# Editing a minibinder against a bacterial RNA 2',3'-cyclic phosphodiesterase

An arginine stands out at this site on bacterial RNA 2',3'-cyclic phosphodiesterase, surrounded by acidic and hydrophobic side chains of the starting 67-residue minibinder.

Target sequence: MARRFFVGIELGELAKGEVLRVQGELGKRAGDVYHLVEEEKLHLTLYFCGDTDEAAMVAIGDRIGGMDLSGFDVRLDGLKRLPADDVPKVLAIGVRSAGRELAKLQQRVHDVCFGLSAVQEIRPYTPHVTFARLSRGVPSNAKIVKRSLAALGEITSVEWSVSEVVVWASEEGRYEVVRRIGLVAL

Starting binder sequence: MEEFIKKLESMSDEELKKLYNEIWDDIWEKGKEELLDAFENQLTDDNYYDFIKNFIKFIAQYYKKKQ

The predicted pose of the binder on its target:
């Protein structure tokens, strides 16, 4: 059975609540322009493994579990528009840690996955939670979209603790947790 | 892949938009939303046309590796 895999981080409940609130506001103003990401698919990706075979994914998970990585806090960090045009293709919320903890976790996961994964990512990492994508075939008025995005207001910088790394499988439009890998308690 | 990238760099803005929309729609209709996420994780601040070209390159490279 062919499945695509990715490694990432779940949102804390309060952080997910803020993302859902932002989606609700967008939906009221531009719901015919943007597809909202389903609640159960909201997440932060660390590495996309693609069509990596099951045995290699087990090895990836084992190596991540053996890395003795500590947990840390992260927070939502404002609206991201990709690209930063009047009618962005992708709307996301940034995620940051107080120091370099998130960047270090991503780099360590990258180093494990790069050698074992079917996909080799070779780009800078920008941590984010995608919450909406531009719909096709609906004429969009850039002025209305710009106003709708401005009306979202300030996104609350909700914090949560990252205590595990999650391996997801994607199949037929559904995400399934395959493995949870605990980080070391501080 | 080099030849495809050269062709891509020579395409008009209108051709690029059309190709982008066709690829995006295909991914969306087939329920492969995680490919969209994967591309989004690799982004820096791009202008509109660099965003489109980088997306097309990413998806083409992904399907080439599956061969």
């Amino acid at each position: 059975m062919a499945r695509r895999f990715f490694v990432g981080i779940e949102l804390g409940e309060l952080a997910k609540g803020e993302v859902l609130r932002v989606q609700g506001e967008l939906g009221k103003r531009a719901g015919d322009v943007y597809h909202l990401v389903e609640e159960e698919k909201l997440h932060l990706t660390l590495y996309f493994c693609g069509d990596t075979d099951e045995a290699a994914m087990v090895a990836i998970g084992d190596r991540i579990g053996g890395m003795d990585l500590s947990g840390f806090d992260v927070r939502l960090d404002g609206l991201k528009r990709l690209p930063a045009d009047d009618v962005p293709k992708v709307l996301a919320i940034g995620v940051r840690s107080a120091g370099r903890e998130l960047a270090k976790l991503q780099q360590r996961v990258h180093d494990v996955c790069f050698g074992l994964s079917a996909v080799q990512e070779i780009r800078p990492y920008t941590p984010h939670v995608t919450f909406a994508r531009l719909s096709r075939g609906v004429p969009s008025n850039a002025k209305i979209v710009k106003r709708s995005l401005a009306a979202l207001g300030e996104i609350t910088s909700v914090e949560w603790s990252v205590s595990e790394v999650v391996v997801w499988a994607s199949e037929e439009g559904r995400y399934e947790v395959v493995r949870r890998i605990g980080l070391v308690a501080l | 892949m080099e030849e495809f990238i050269k062709k891509l760099e020579s395409m008009s803005d209108e051709e690029l938009k059309k190709l982008y929309n066709e690829i995006w729609d295909d991914i969306w209709e087939k329920g492969k939303e995680e490919l969209l996420d994967a591309f989004e994780n690799q982004l820096t601040d791009d202008n509109y046309y660099d965003f489109i070209k980088n997306f097309i390159k990413f998806i083409a490279q992904y399907y080439k590796k599956k061969q």

That arginine is the target's Arg133. Binder helix 3 runs past it and the target's Phe48, with helices 2 and 4 also contributing. Every structure and every change in binding described here is a computed prediction, unconfirmed by experiment. Each variant is made from, and compared with, the template, meaning the best design so far. Residues belong to the binder unless assigned to the target.

1. With Asn21→Asp, the binder is predicted to bind more loosely than the template. In helix 2, Asn21 only grazes the target's Lys89, whereas Asp21 forms a salt bridge with it. New contacts also appear elsewhere, including Trp28 against target Arg133, so the contacts do not explain the loss. The template stays.

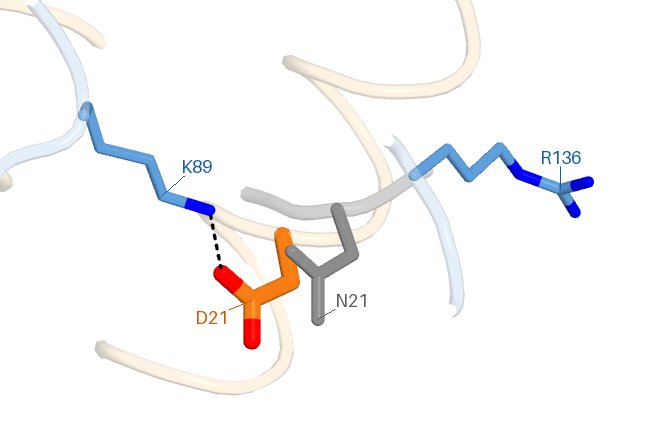
Asn21→Asp, with the old side chain gray, the new one orange, and target Lys89 and Arg136 blue. The close-ups each come from a single predicted structure, whose polar contacts are dashed; the text goes by what most predictions agree on, which may be fewer bonds.

2. Glu29→Ile + Glu33→Lys versus the template: a large predicted binding advantage to the template. Glu29 only brushes target Arg136, but Glu33, in helix 3, forms salt bridges with target Lys41 and Arg133. The variant cannot be placed reliably and is dropped. Repulsion of Lys33 is a plausible cause, though this pair does not separate the edits.

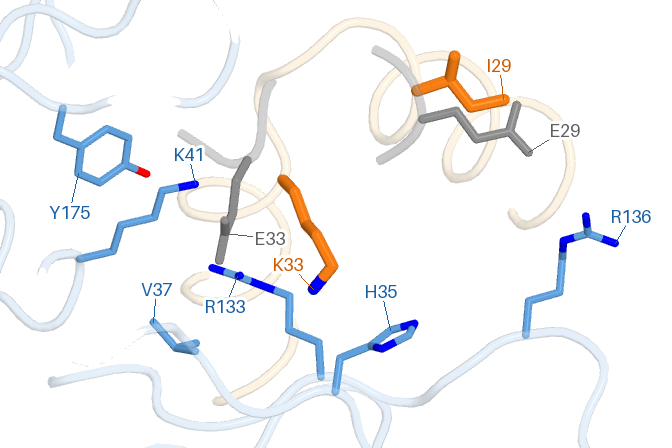
Glu29→Ile + Glu33→Lys laid onto the template's pose, near target Lys41, Arg133 and Arg136.

3. Under Ala38→Arg, interaction with the target is expected to be disfavoured. The small methyl group of Ala38, in helix 3, rests against target Phe48. No dependable binding arrangement emerges with arginine, perhaps because a long, charged side chain fits poorly at this close hydrophobic contact. Alanine is kept.

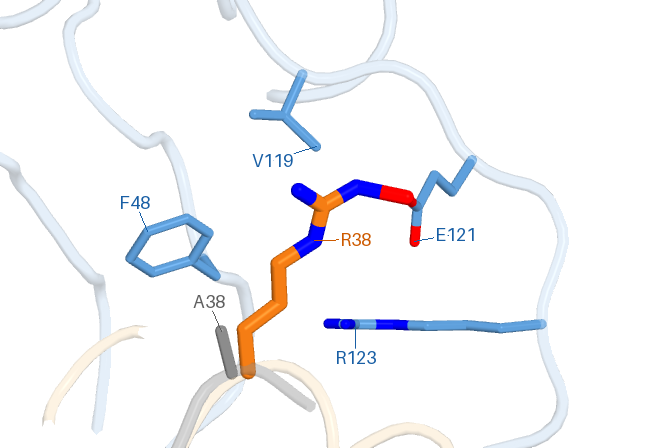
Ala38→Arg with target Phe48, Val119, Glu121 and Arg123.

4. For Trp24→His, the computed result is a gain in binding over the template. Trp24, in helix 2, lies against target Arg133. Histidine keeps that contact, adds a hydrogen bond to the arginine and touches target Lys89, which also gains a salt bridge from Asp25. A smaller ring that can accept a hydrogen bond may suit these basic neighbours. This variant becomes the template.

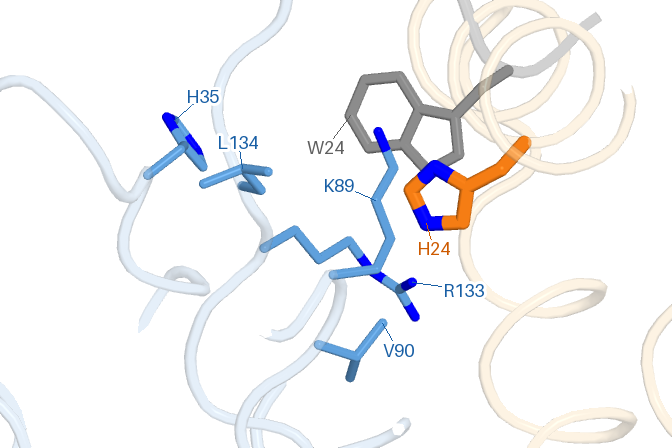
Trp24→His with target His35, Lys89, Arg133 and Leu134.

5. With Leu36→Phe + Asn41→Phe + Tyr48→Arg in place, the target is predicted to be engaged far worse. Position 36 still touches target Arg133, but Phe41 gives up the hydrogen bonds Asn41 makes with target Thr45, Thr126 and His128. Arg48 loses the tyrosine's contact with target Pro83, and His24 loses its hydrogen bond. Any of these losses could contribute, and the template is retained.

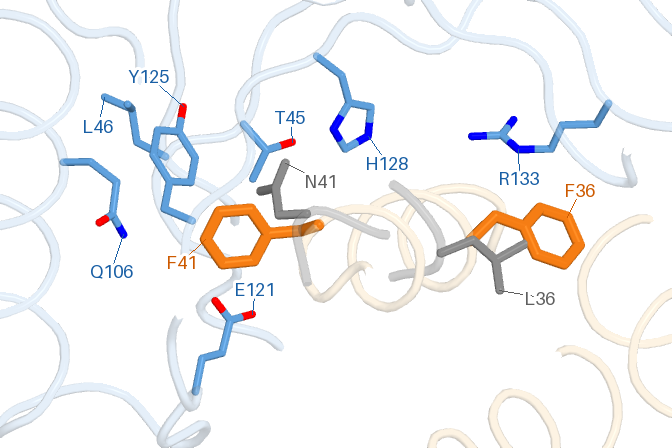
Leu36→Phe + Asn41→Phe with target Thr45, Tyr125, His128 and Arg133.

6. Carrying Glu33→Lys alone, the binder forms a modelled interaction far weaker than the template's. Glu33 pairs with target Lys41, despite lying near target Glu38, and the lysine variant finds no reliable placement. This charge reversal is thus damaging without the other edit of variant 2, which suggests that the nearby positive charges matter more than the negative one. Glu33 stays.

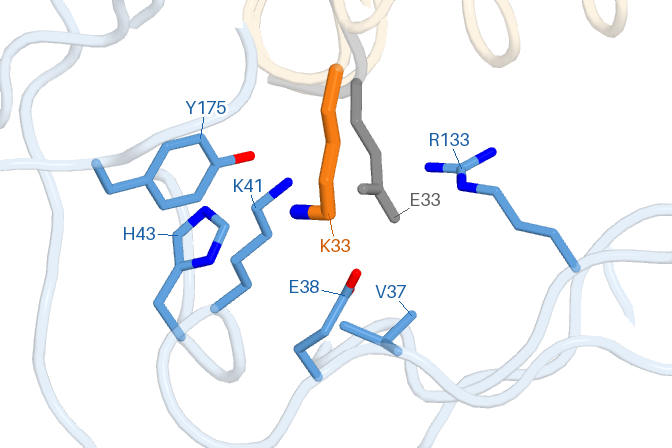
Glu33→Lys laid onto the template's pose, near target Glu38, Lys41 and Arg133.

7. Once Glu40→Met is introduced, the binder is predicted to bind far more loosely. Glu40, in helix 3, touches target Val90 and forms a salt bridge with target Arg133. Methionine instead lies against target Leu82 and His128, and the Glu34 backbone loses its hydrogen bond to target Tyr175. Hydrophobic contact apparently cannot replace this charge pair, and the edit is discarded.

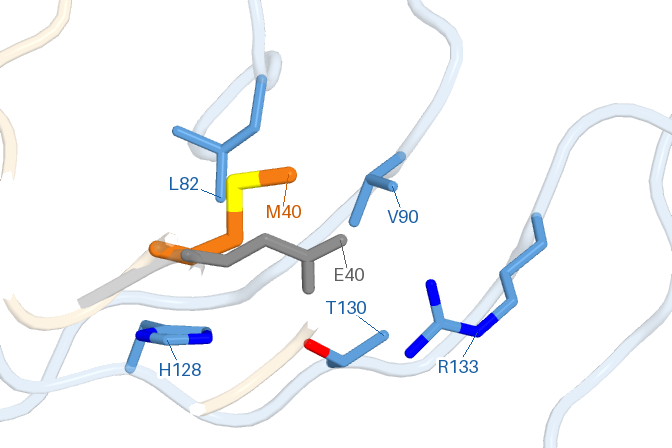
Glu40→Met with target Leu82, Val90, His128 and Arg133.

8. Tyr62→Asn versus the template: roughly a tie in predicted binding. Tyr62, in helix 4, touches target Phe48 and Val119 and hydrogen-bonds to target Asp51, while Asn62 makes no lasting contact. A residue can therefore look well connected yet seem to contribute little. The template keeps its tyrosine.

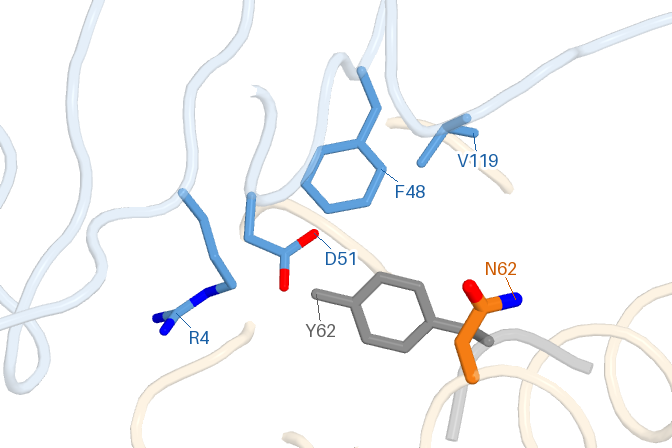
Tyr62→Asn with target Phe48, Asp51 and Val119.

9. Under Glu34→Asp + Gln42→Arg, both in helix 3, binding is expected to be essentially unaffected. The shorter Asp34 preserves the salt bridge to target Arg4, the hydrogen bond to target Ser170 and the surrounding aromatic contacts. Arg42 stays against target Glu121 but trades the glutamine's hydrogen bonds for one to the backbone of target Arg123. These look like even exchanges, and the template is unchanged.

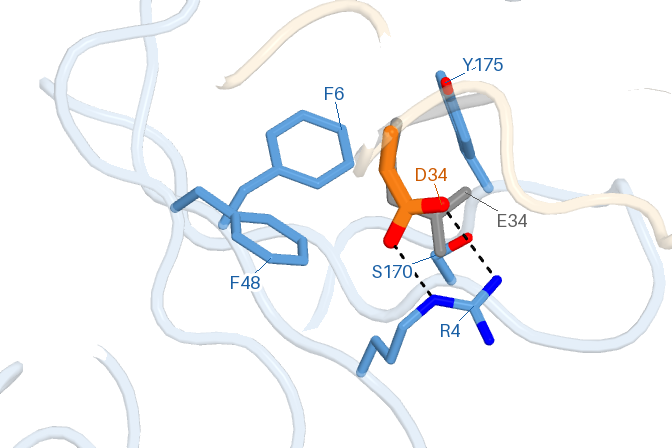
Glu34→Asp with target Arg4, Phe6, Phe48, Ser170 and Tyr175.

10. For Asp25→Glu, the computed result is a loss of binding relative to the template. Either acid at this helix 2 position pairs with target Lys89 and touches target Arg136. Elsewhere, Trp28 leaves target Leu134 and Thr44 meets target Pro124. The extra methylene may nudge the helix, but the contacts offer no clear explanation. Asp25 remains.

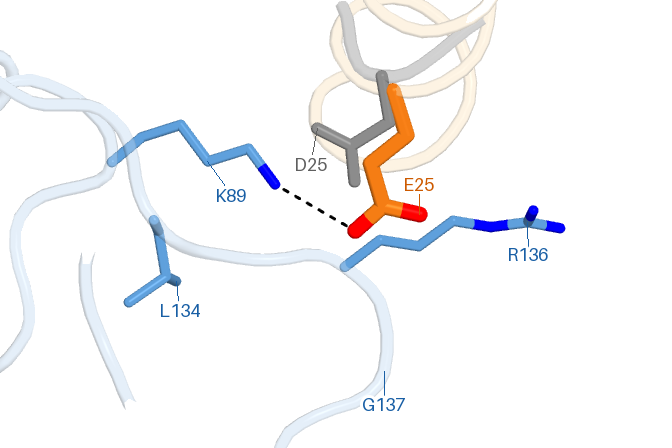
Asp25→Glu with target Lys89, Leu134 and Arg136.

11. With Tyr20→Lys + Glu33→Tyr + Glu40→Lys in place, predicted engagement is far worse than the template's. Tyr20 ordinarily leans on target Lys89, while Glu33 and Glu40 pair with target Lys41 and Arg133, respectively. Removing acids and adding lysines probably sets the binder at odds with this basic surface. The variant yields no trustworthy complex and is set aside.

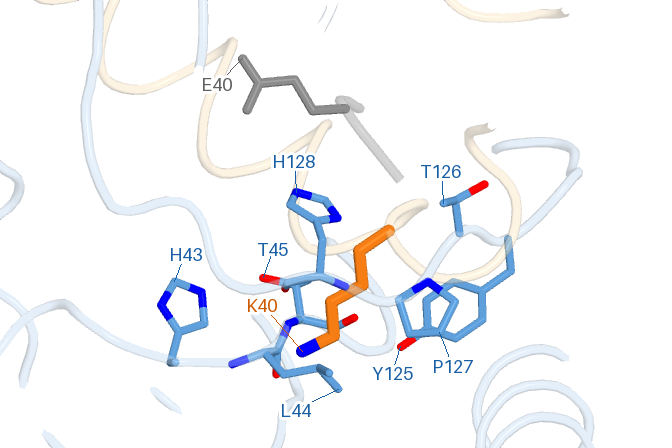
Glu40→Lys laid onto the template's pose, near target His43, Thr45 and His128.

12. Carrying Lys17→His + Asp25→Ser + Phe39→Tyr, the binder forms a far weaker modelled interaction. The salt bridges from Lys17 to target Asp85 and from Asp25 to target Lys89 disappear, as does the His24 hydrogen bond. Ser25 gains a hydrogen bond to target Arg136, and the previously unengaged position 39 reaches target Arg123, apparently without compensating. None of these edits is kept.

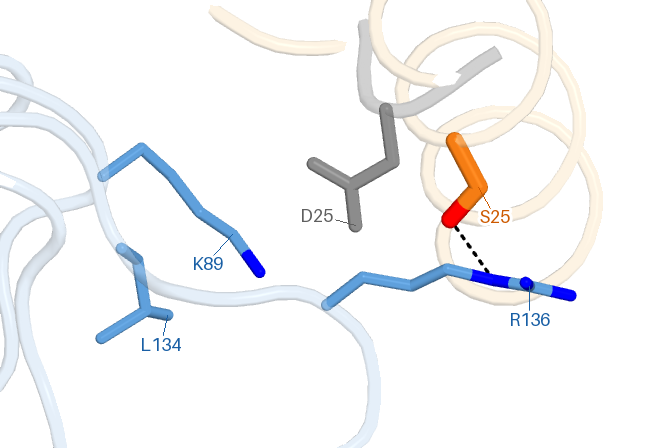
Asp25→Ser with target Lys89, Leu134 and Arg136.

13. Glu33→Asp + Asn47→Ser versus the template: predicted binding is about level. Asp33 retains the salt bridge to target Lys41, and loop position 47 has no persistent target contact in either form. Read alongside variant 6, this suggests that charge matters more than length at position 33. The template stands.

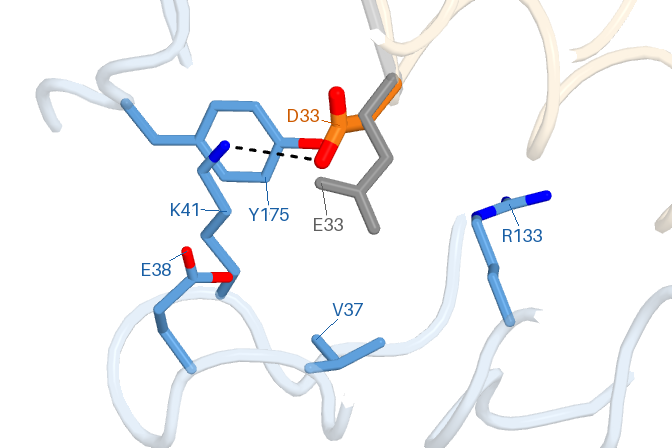
Glu33→Asp with target Glu38, Lys41 and Arg133.

14. Under Glu34→Leu + Asn41→Ser, interaction is expected to be strongly disfavoured. Leucine cannot reproduce the polar bonds from Glu34 to target Arg4 and Ser170, and serine may be too short to reach target Thr45 and His128 as Asn41 does. The variant's position on the target is uncertain, and neither edit can be singled out. Both are dropped.

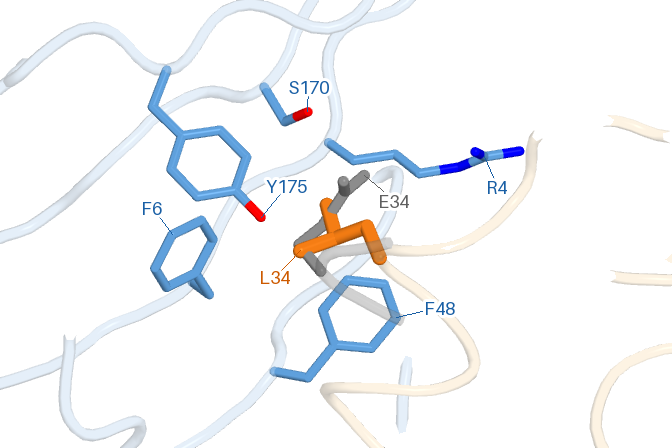
Glu34→Leu with target Arg4, Phe6, Phe48, Ser170 and Tyr175.

15. For Glu34→Asp + Asp37→Asn, the computed result is a gain in binding. Asp34 keeps its links to target Arg4 and Ser170. One helical turn along, Asn37 replaces a salt bridge to target Arg133 with hydrogen bonds to target Arg133 and Tyr175. A neutral amide might ease the crowding of acids on helix 3, although that edit is not tested alone. Both edits enter the template.

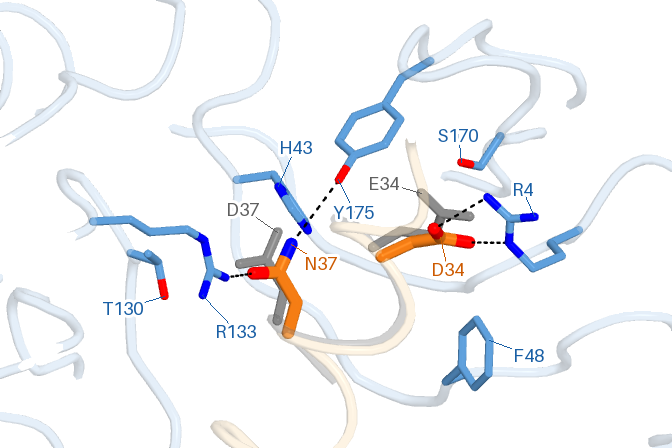
Glu34→Asp + Asp37→Asn with target Arg4, Arg133, Ser170 and Tyr175.

16. With Gln42→Arg + Leu43→Val + Phe58→Tyr in place, the target is predicted to be engaged better. Arg42 adds a hydrogen bond to the backbone of target Ile122. In the adjoining loop, Val43 keeps the backbone bond to target Thr126 and gains contact with target Leu82. Phe58, in helix 4, has no stable partner, whereas Tyr58 hydrogen-bonds to target Glu121, presumably through its added hydroxyl. The gain belongs to the set, which is carried forward.

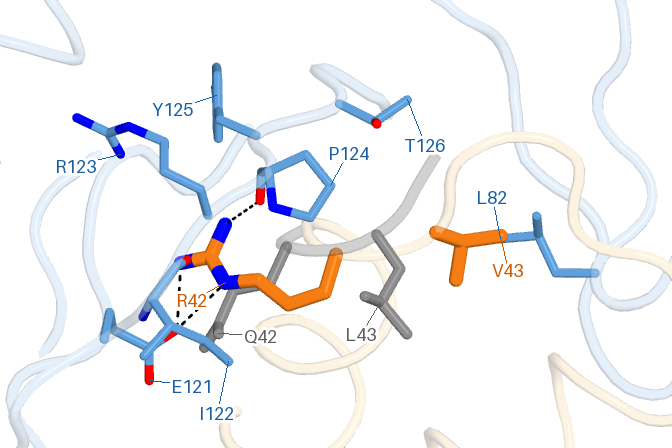
Gln42→Arg + Leu43→Val with target Leu82, Glu121, Ile122 and Thr126.

17. Carrying Glu33→Asp + Asp45→Asn, the binder forms a modelled interaction that roughly matches the template's. Asp33 keeps the salt bridge to target Lys41, loses the one Glu33 now makes with target Arg133, and gains a hydrogen bond to target Tyr175, possibly an even trade. Loop position 45 holds no steady contact either way. The template stays.

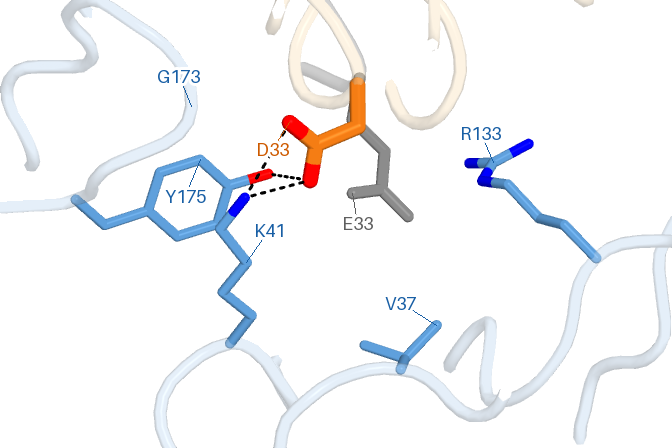
Glu33→Asp with target Lys41, Arg133 and Tyr175.

18. Once Gly31→Lys + Asp34→Tyr + Leu35→Arg are introduced, the binder is predicted to bind far more loosely. In the template, the Gly31 backbone and the Asp34 side chain hold target Arg4, while Leu35 rests on target Phe48. The variant has no credible docked arrangement, plausibly because it removes an acid and adds positive charges near that arginine. It is not adopted.

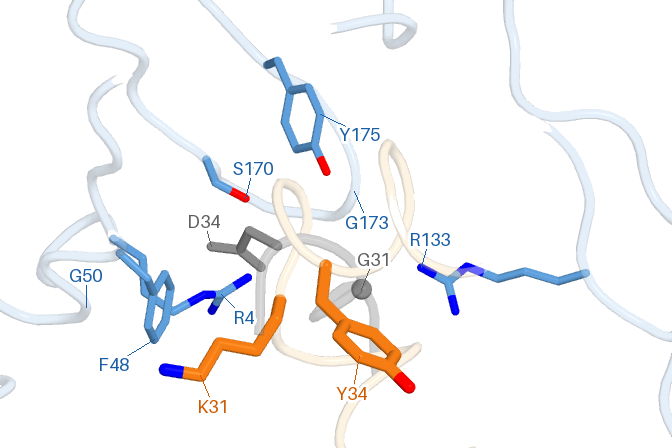
Gly31→Lys + Asp34→Tyr laid onto the template's pose, near target Arg4, Phe48 and Ser170.

The best design overall is variant 16, which carries Trp24→His + Glu34→Asp + Asp37→Asn + Gln42→Arg + Leu43→Val + Phe58→Tyr. It is predicted to bind far better than the start, and its interface is modelled with confidence.

Final binder sequence: MEEFIKKLESMSDEELKKLYNEIHDDIWEKGKEDLLNAFENRVTDDNYYDFIKNFIKYIAQYYKKKQ

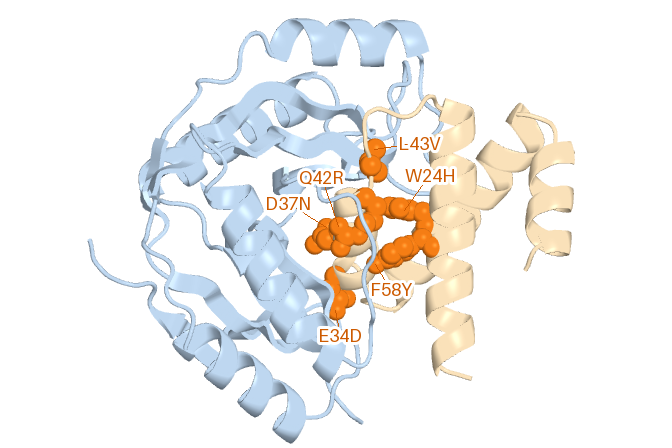
The final complex, with the target pale blue, the binder pale orange, and side chains that differ from the start as orange spheres.

The predictions favour a binder whose helix 3 presents well-placed acids to the target's basic residues: glutamate at 40 for target Arg133, and either glutamate or aspartate at 33 and 34 for target Lys41 and Arg4. Alanine is preferred to arginine at 38, beside target Phe48. Asparagines at 37 and 41 supply hydrogen bonds, though the evidence for them comes from combined edits.

Around this core, the predictions favour histidine over tryptophan at 24, aspartate over glutamate at 25, and Arg42, Val43 and Tyr58 as a group facing target Leu82 and the loop around target Glu121. Tyr62 appears replaceable. They weigh most heavily against reversing the charge at 33, making 40 hydrophobic, and combinations that put a large uncharged residue at 34 or 41. Adding acids indiscriminately is not favoured either, since aspartate at 21 gains a salt bridge and still weakens predicted binding.